Engineer: This site on a glutaredoxin protein puts a tryptophan, a leucine and a glycine beside a charged arginine. How does a small binder cover the nonpolar surface while satisfying its polar edge?

The target sequence is: MEKITGRNAGEIKLYALSTCGWCRLTRQLLAELGVAYEFEYVDLLTGDERAKALKALAALNPSSSFPTMVIRGNKVIIGYKEAEIREVLKA

The starting minibinder, 69 residues long, is: SFKEKVRGKAEEAKANADKMSPEEREDATLAIMKLAVKEVDEDNEEDKRLLKKIMDSDDFDSLLEVLLN

Predicted complex (target, then binder):
């Protein structure tokens, strides 16, 4: 995954598509909040890396929809949920 | 209207496009998308269809084509 630097609000992983407006808005929100996070553009992966990412995503979100965010290993947020993301990650 | 608001912002961005870096064009794209999310009427099927086209746009030029053509 690509790592984005910022304040440590716990582990944050984002599964995304590079052509998805909702995913790009989610990344903009994370940048606004200034948090460190990791993300993957699954549509840009190939081979074993793509298969591994899709398997991990399906375990977290059975619909395998984008974006899907995992926070601190136990909170899964599906979709662009601005209010929920702000509340969970507020300083 | 929803369509008028998002088209207005797209026209502003188009008017300044030749002065924008790639990063500034992406920022303008996200600003239009953010406005669209804020202003869409969830009960209006035409608005929701346009929102989908907006959110599926790959880049600045594609978004302007959706909104201004």
């Amino acid at each position: 995954m690509e790592k984005i630097t910022g304040r440590n609000a716990g582990e944050i992983k984002l599964y995304a598509l590079s052509t998805c407006g909702w995913c790009r808005l989610t990344r903009q929100l994370l940048a606004e909040l200034g948090v460190a996070y990791e993300f993957e553009y699954v549509d840009l992966l190939t081979g074993d890396e793509r298969a591994k990412a899709l398997k991990a995503l399906a375990a977290l979100n059975p619909s395998s929809s984008f974006p899907t965010m995992v926070i601190r290993g136990n909170k899964v947020i599906i979709g662009y949920k601005e209010a929920e993301i702000r509340e969970v990650l507020k300083a | 209207s929803f369509k008028e608001k998002v088209r207005g912002k797209a026209e502003e961005a188009k008017a300044n496009a030749d002065k924008m870096s790639p990063e500034e064009r992406e920022d303008a794209t996200l600003a239009i998308m953010k406005l669209a999310v804020k202003e869409v009427d969830e009960d209006n099927e035409e608005d929701k269809r346009l929102l989908k086209k907006i959110m599926d746009s790959d880049d600045f030029d594609s978004l302007l084509e959706v909104l201004l053509n």

Analyst: The structures and all effects on binding here are a prediction model's presumably reasonable guesses, not measurements. From the binder's second helix, Leu30, Met33 and Lys34 gather around target Leu25, Val37 meets target Trp22, and Glu26 forms a salt bridge with target Arg24. The third helix brings Leu51 and Met55 against the same tryptophan. In the following loop, Ser57 makes a backbone hydrogen bond to target Arg24, and Asp58 rests on target Thr19.

Engineer: What happens to the binder with isoleucine in place of Leu30, leucine in place of Val37, alanine in place of Met55 and asparagine in place of Asp58?

Analyst: This variant ranks far lower than the starting design, which remains the parent, the design on which changes are made. It has no reliable placement on the target. In the parent, Met55 lies against target Gly21, Trp22 and Leu25, so alanine may leave a hollow, but the four changes cannot be judged separately.

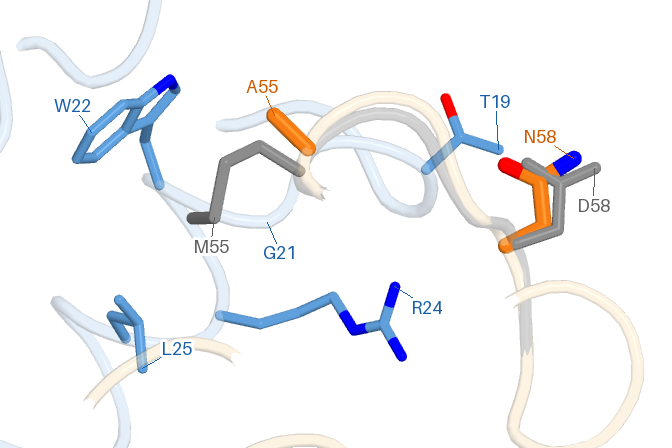
Alanine in place of Met55 and asparagine in place of Asp58, overlaid on the parent's pose, with old side chains gray, new ones orange, and target Thr19, Gly21, Trp22, Arg24 and Leu25 blue. The close-ups each come from a single predicted structure, whose polar contacts are dashed; only those that persist from model to model count as bonds in the text.

Engineer: And phenylalanine in place of Asp58, alone?

Analyst: It ranks about level with the parent and is not kept. Phenylalanine touches target Thr19 as aspartate does and adds a backbone hydrogen bond to target Arg24. That extra bond brings no evident net gain here.

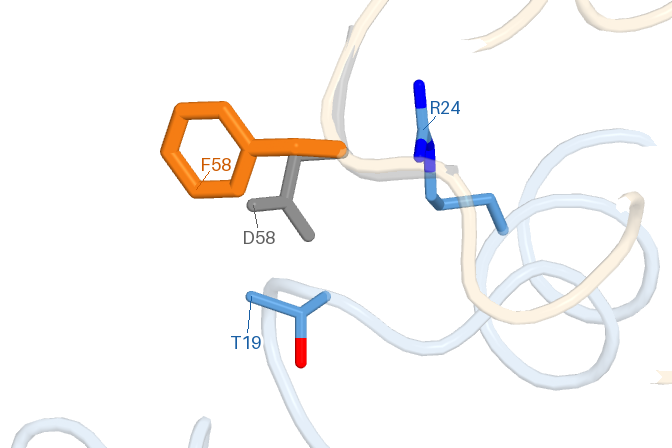
Phenylalanine in place of Asp58, beside target Thr19 and Arg24.

Engineer: What about arginine in place of Met33?

Analyst: That is predicted to destabilize the complex severely. Methionine covers target Gly21 and Leu25, whereas the arginine variant has no dependable bound arrangement. Glycine leaves its backbone open to close approach, and a flexible nonpolar chain probably suits that surface better than a charged group that is costly to remove from water.

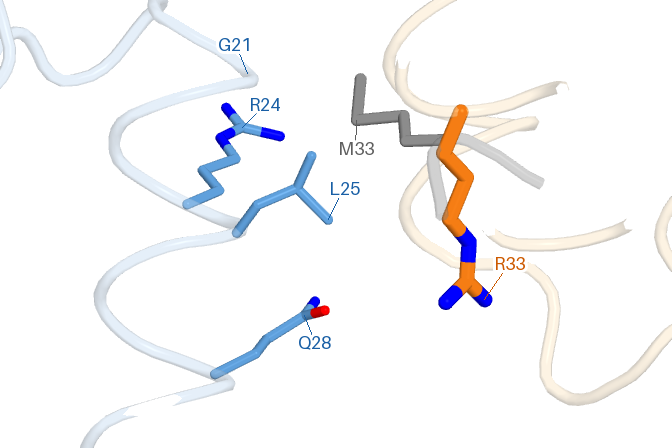
Arginine in place of Met33, with target Gly21, Arg24, Leu25 and Gln28.

Engineer: Suppose there is histidine in place of Leu30, tryptophan in place of Val37, phenylalanine in place of Leu51 and leucine in place of Asp56.

Analyst: The calculation strongly disfavors the combination and leaves its docking uncertain. Val37 and Leu51 both meet target Trp22 in the parent, so larger rings could crowd it. Histidine also makes position 30 more polar, while the replaced Asp56 only grazes target Thr19. No single change can be blamed.

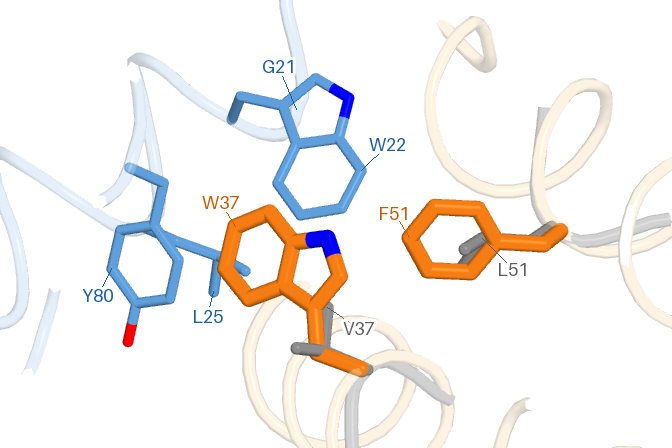
Tryptophan in place of Val37 and phenylalanine in place of Leu51, overlaid on the parent's pose near target Gly21, Trp22, Leu25 and Tyr80.

Engineer: How does lysine in place of Leu30 fare?

Analyst: It is expected to hurt a great deal. Leucine spans target Arg24, Leu25 and Gln28; lysine still reaches Arg24 and Gln28 but loses Leu25. The likely cost is the lost nonpolar fit between the leucines, perhaps compounded by a positive charge near the arginine.

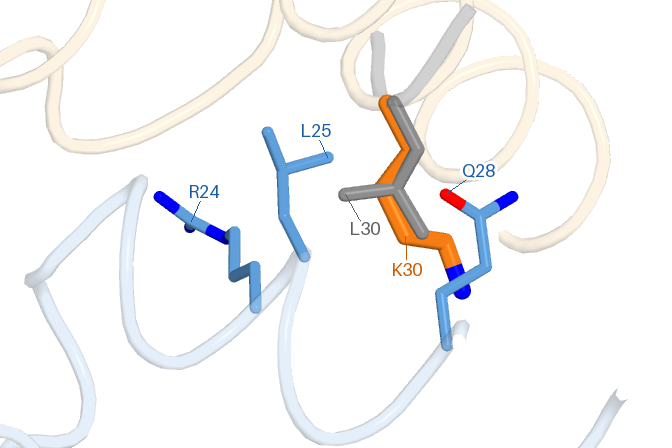
Lysine in place of Leu30, with target Arg24, Leu25 and Gln28.

Engineer: What does serine in place of Asp58 do?

Analyst: Serine is predicted to improve binding, and this variant becomes the parent. It keeps the contact with target Thr19 and gains a backbone hydrogen bond to target Arg24. Phenylalanine gains that bond too without ranking higher, so the bond is not the whole explanation. A small, uncharged side chain may let the loop settle more comfortably.

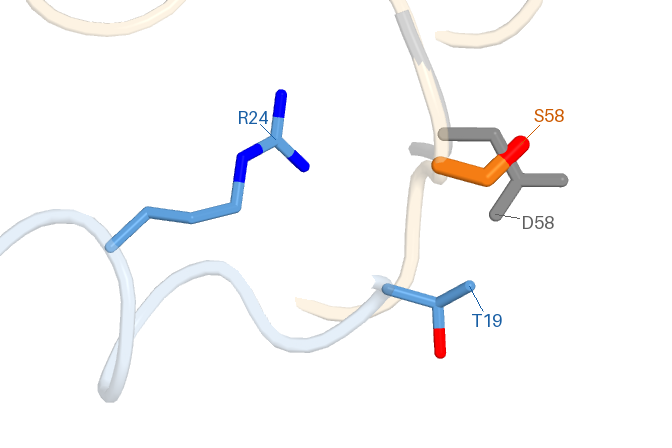
Serine in place of Asp58, beside target Thr19 and Arg24.

Engineer: With Ser58 carried forward, what about tryptophan in place of Met55?

Analyst: The variant ranks far lower. Met55 fits against target Gly21, Trp22 and Leu25, and its backbone hydrogen bonds to the backbone of Gly21. With tryptophan, no trustworthy complex emerges. A wide, rigid ring plausibly prevents the close approach that this bond requires.

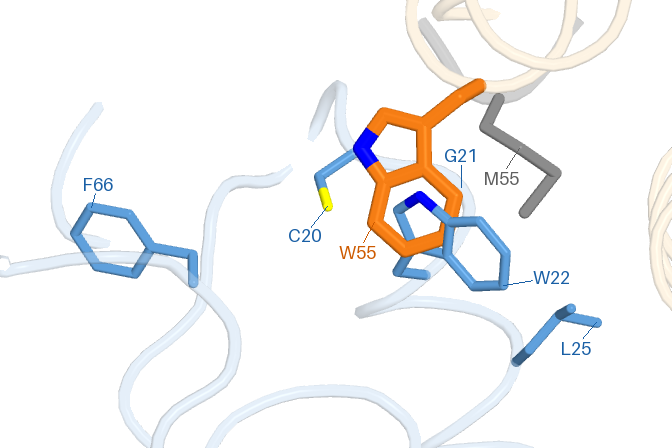
Tryptophan in place of Met55, overlaid on the parent's pose near target Cys20, Gly21, Trp22, Leu25 and Phe66.

Engineer: Consider alanine in place of Leu30, alanine in place of Asp56, methionine in place of Ser58 and glutamate in place of Asp59.

Analyst: Together they are predicted to impair binding greatly, and the binder's position becomes unclear. In the parent, Asp56 and Asp59 only brush target Thr19 and Arg24, respectively, while Leu30 and Ser58 make firmer contacts. Shortening the leucine or enlarging the serine could be responsible, but neither change is isolated.

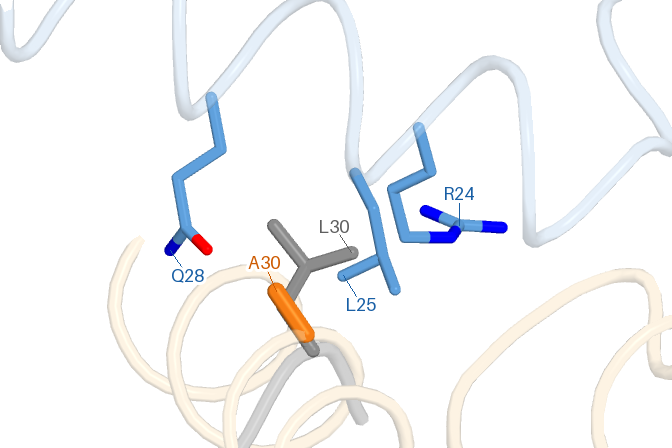
Alanine in place of Leu30, with target Arg24, Leu25 and Gln28.

Engineer: What follows from glutamine in place of Lys34?

Analyst: The change is strongly disfavored by the calculation. Lys34 leans on target Leu25, and the glutamine variant cannot be placed with confidence. Lysine has a long hydrocarbon stem beneath its charge, which may cover the leucine in a way that a shorter polar chain cannot.

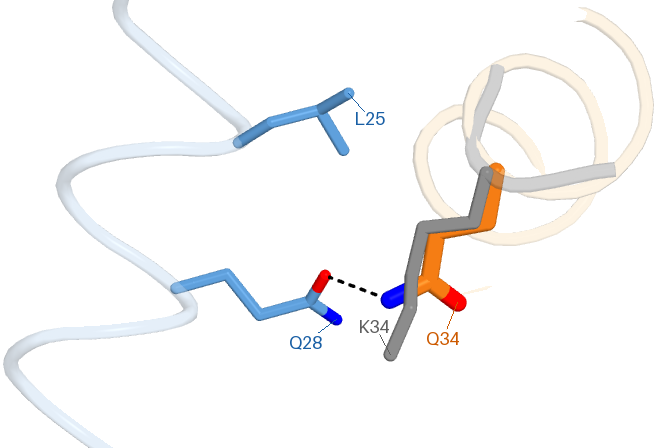
Glutamine in place of Lys34, near target Leu25 and Gln28.

Engineer: And lysine in place of Thr29?

Analyst: That is expected to hurt badly. Thr29 makes only glancing contact with target Arg24, yet with lysine there is no convincing bound structure. Repulsion from the arginine is possible, though so slight a contact does not explain the size of the effect.

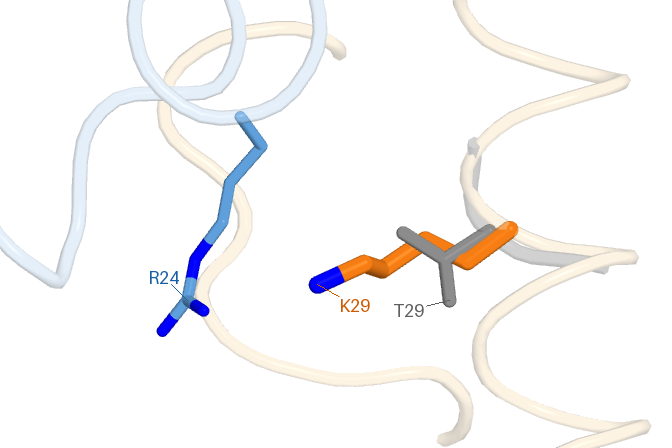
Lysine in place of Thr29, near target Arg24.

Engineer: How about alanine in place of Glu4?

Analyst: Predicted binding is essentially unchanged, so the parent keeps glutamate. This position is in the first helix, and neither side chain has a lasting contact with the target.

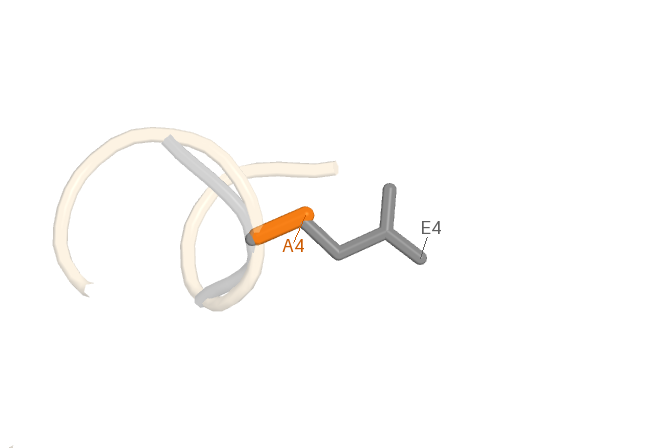
Alanine in place of Glu4, with no target residue close enough to draw.

Engineer: What happens with tyrosine in place of Leu30?

Analyst: It is predicted to destabilize the complex greatly. Tyrosine retains target Leu25 and Gln28 but gives up Arg24. Binder Thr29 now rests against that arginine, while binder Ser57 loses its backbone hydrogen bond to it. The larger ring seems to disturb the polar edge. Like lysine, it covers only part of the surface that leucine spans.

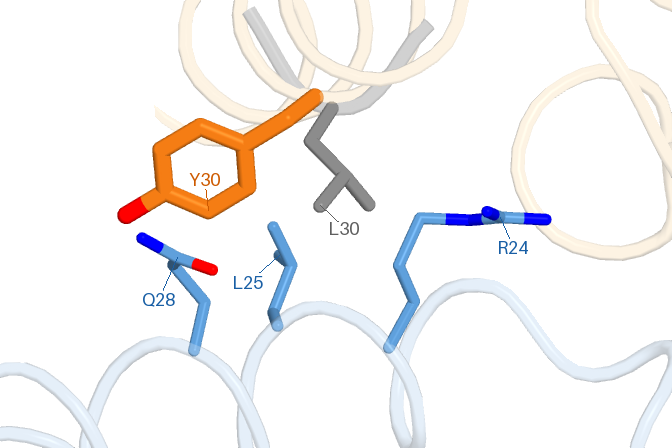
Tyrosine in place of Leu30, with target Arg24, Leu25 and Gln28.

Engineer: What about glutamate in place of Met55?

Analyst: This ranks far below the parent. Methionine's snug position at target Gly21, Trp22 and Leu25 gives way to an unresolved binding mode. Glutamate is of roughly similar length, so burying its charge is the likelier problem. Taken with the tryptophan result, this suggests that both shape and nonpolar character matter here.

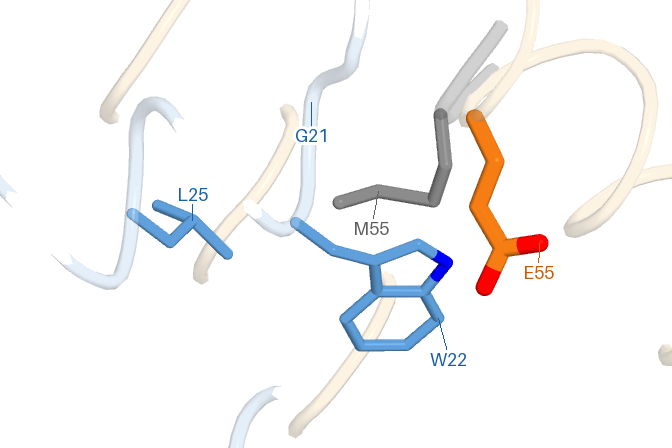
Glutamate in place of Met55, overlaid on the parent's pose near target Gly21, Trp22 and Leu25.

Engineer: And glutamate in place of Lys34?

Analyst: It is predicted to impair binding sharply. Where lysine lies against target Leu25, glutamate yields no reliable contacts to compare. Neutral glutamine also fares very poorly, so the negative charge is unlikely to be the sole cause. Both changes remove the long stem and the positive charge, and either could matter.

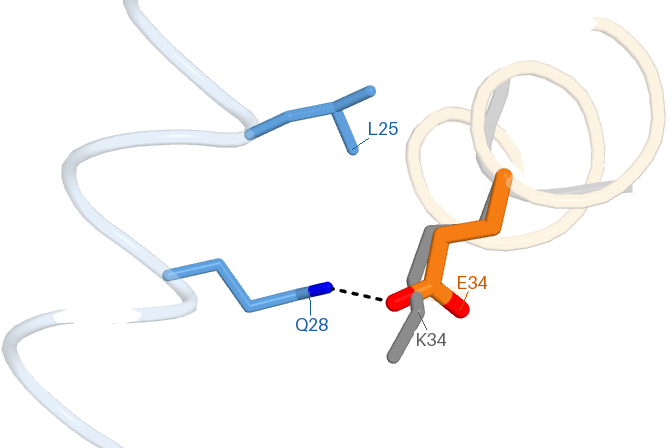
Glutamate in place of Lys34, near target Leu25 and Gln28.

Engineer: How does methionine in place of Leu51 compare?

Analyst: The calculation is about indifferent, and leucine stays. Both residues sit against target Trp22, which suggests that this position accepts another nonpolar chain of similar size.

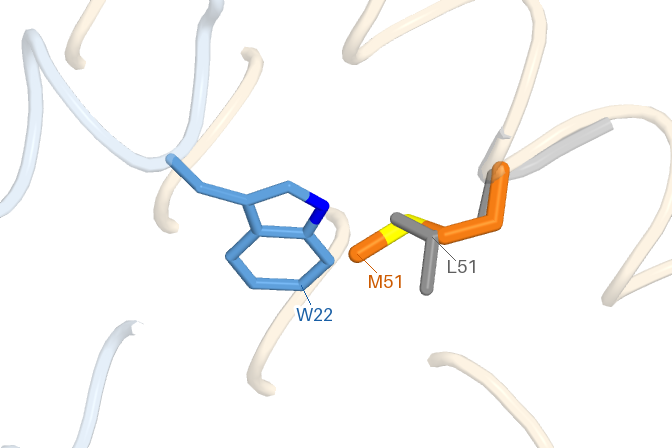
Methionine in place of Leu51, beside target Trp22.

Engineer: What about methionine in place of Phe2, arginine in place of Lys48, alanine in place of Ser58 and glutamate in place of Ser62?

Analyst: This set is expected to help, and all four changes are kept. Ala58 preserves serine's contact with target Thr19 and the backbone hydrogen bond to target Arg24, so neither needs the hydroxyl. Positions 2, 48 and 62, in the first, third and fourth helices, have no persistent target contact before or after. The contacts do not explain the gain, and no one change can take the credit.

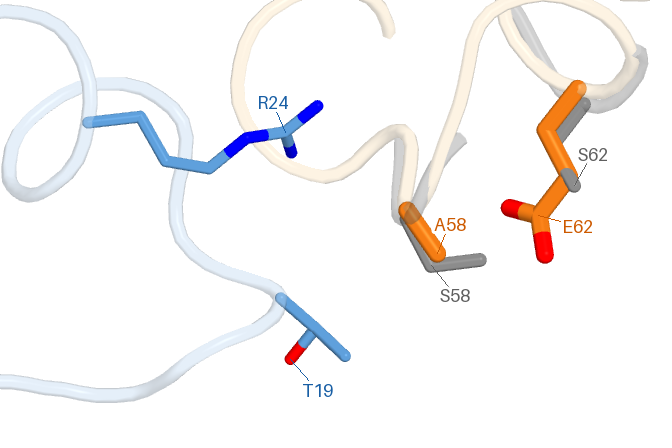
Alanine in place of Ser58 and glutamate in place of Ser62, with target Thr19 and Arg24.

Engineer: Which design is best overall?

Analyst: That last variant, which ranks far higher than the start and differs from it by carrying Met2, Arg48, Ala58 and Glu62.

Its sequence is: SMKEKVRGKAEEAKANADKMSPEEREDATLAIMKLAVKEVDEDNEEDRRLLKKIMDSADFDELLEVLLN

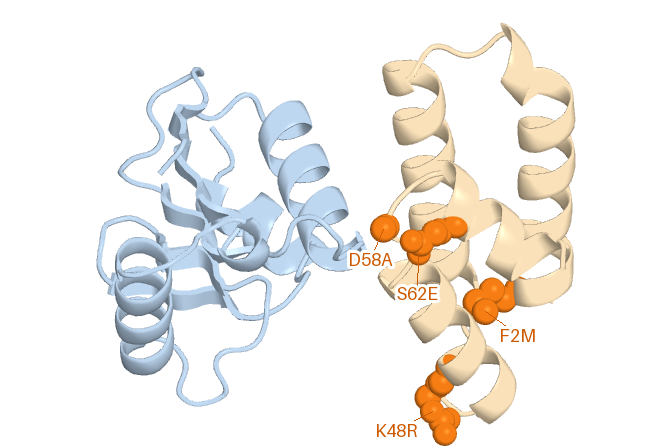
The whole final complex, with the target pale blue, the binder pale orange, and side chains that differ from the start as orange spheres.

Engineer: So what does this target want from a binder?

Analyst: The predictions favor a closely fitted nonpolar cover for target Gly21, Trp22 and Leu25. On the binder, that means leucine at 30, flexible methionines at 33 and 55, and lysine at 34. Valine at 37 is retained, though never varied alone, and either leucine or methionine serves at 51.

At the polar edge, the favored design holds target Arg24 through a salt bridge from binder Glu26 and backbone hydrogen bonds from positions 57 and 58, with a small, uncharged serine or alanine at 58 beside target Thr19.

The predictions argue against lysine or tyrosine at binder position 30, arginine at 33, glutamate or tryptophan at 55, glutamine or glutamate at 34, and lysine at 29. Broadly, they favor keeping new charge and bulk out of the nonpolar center and making adjustments in the neighboring loop.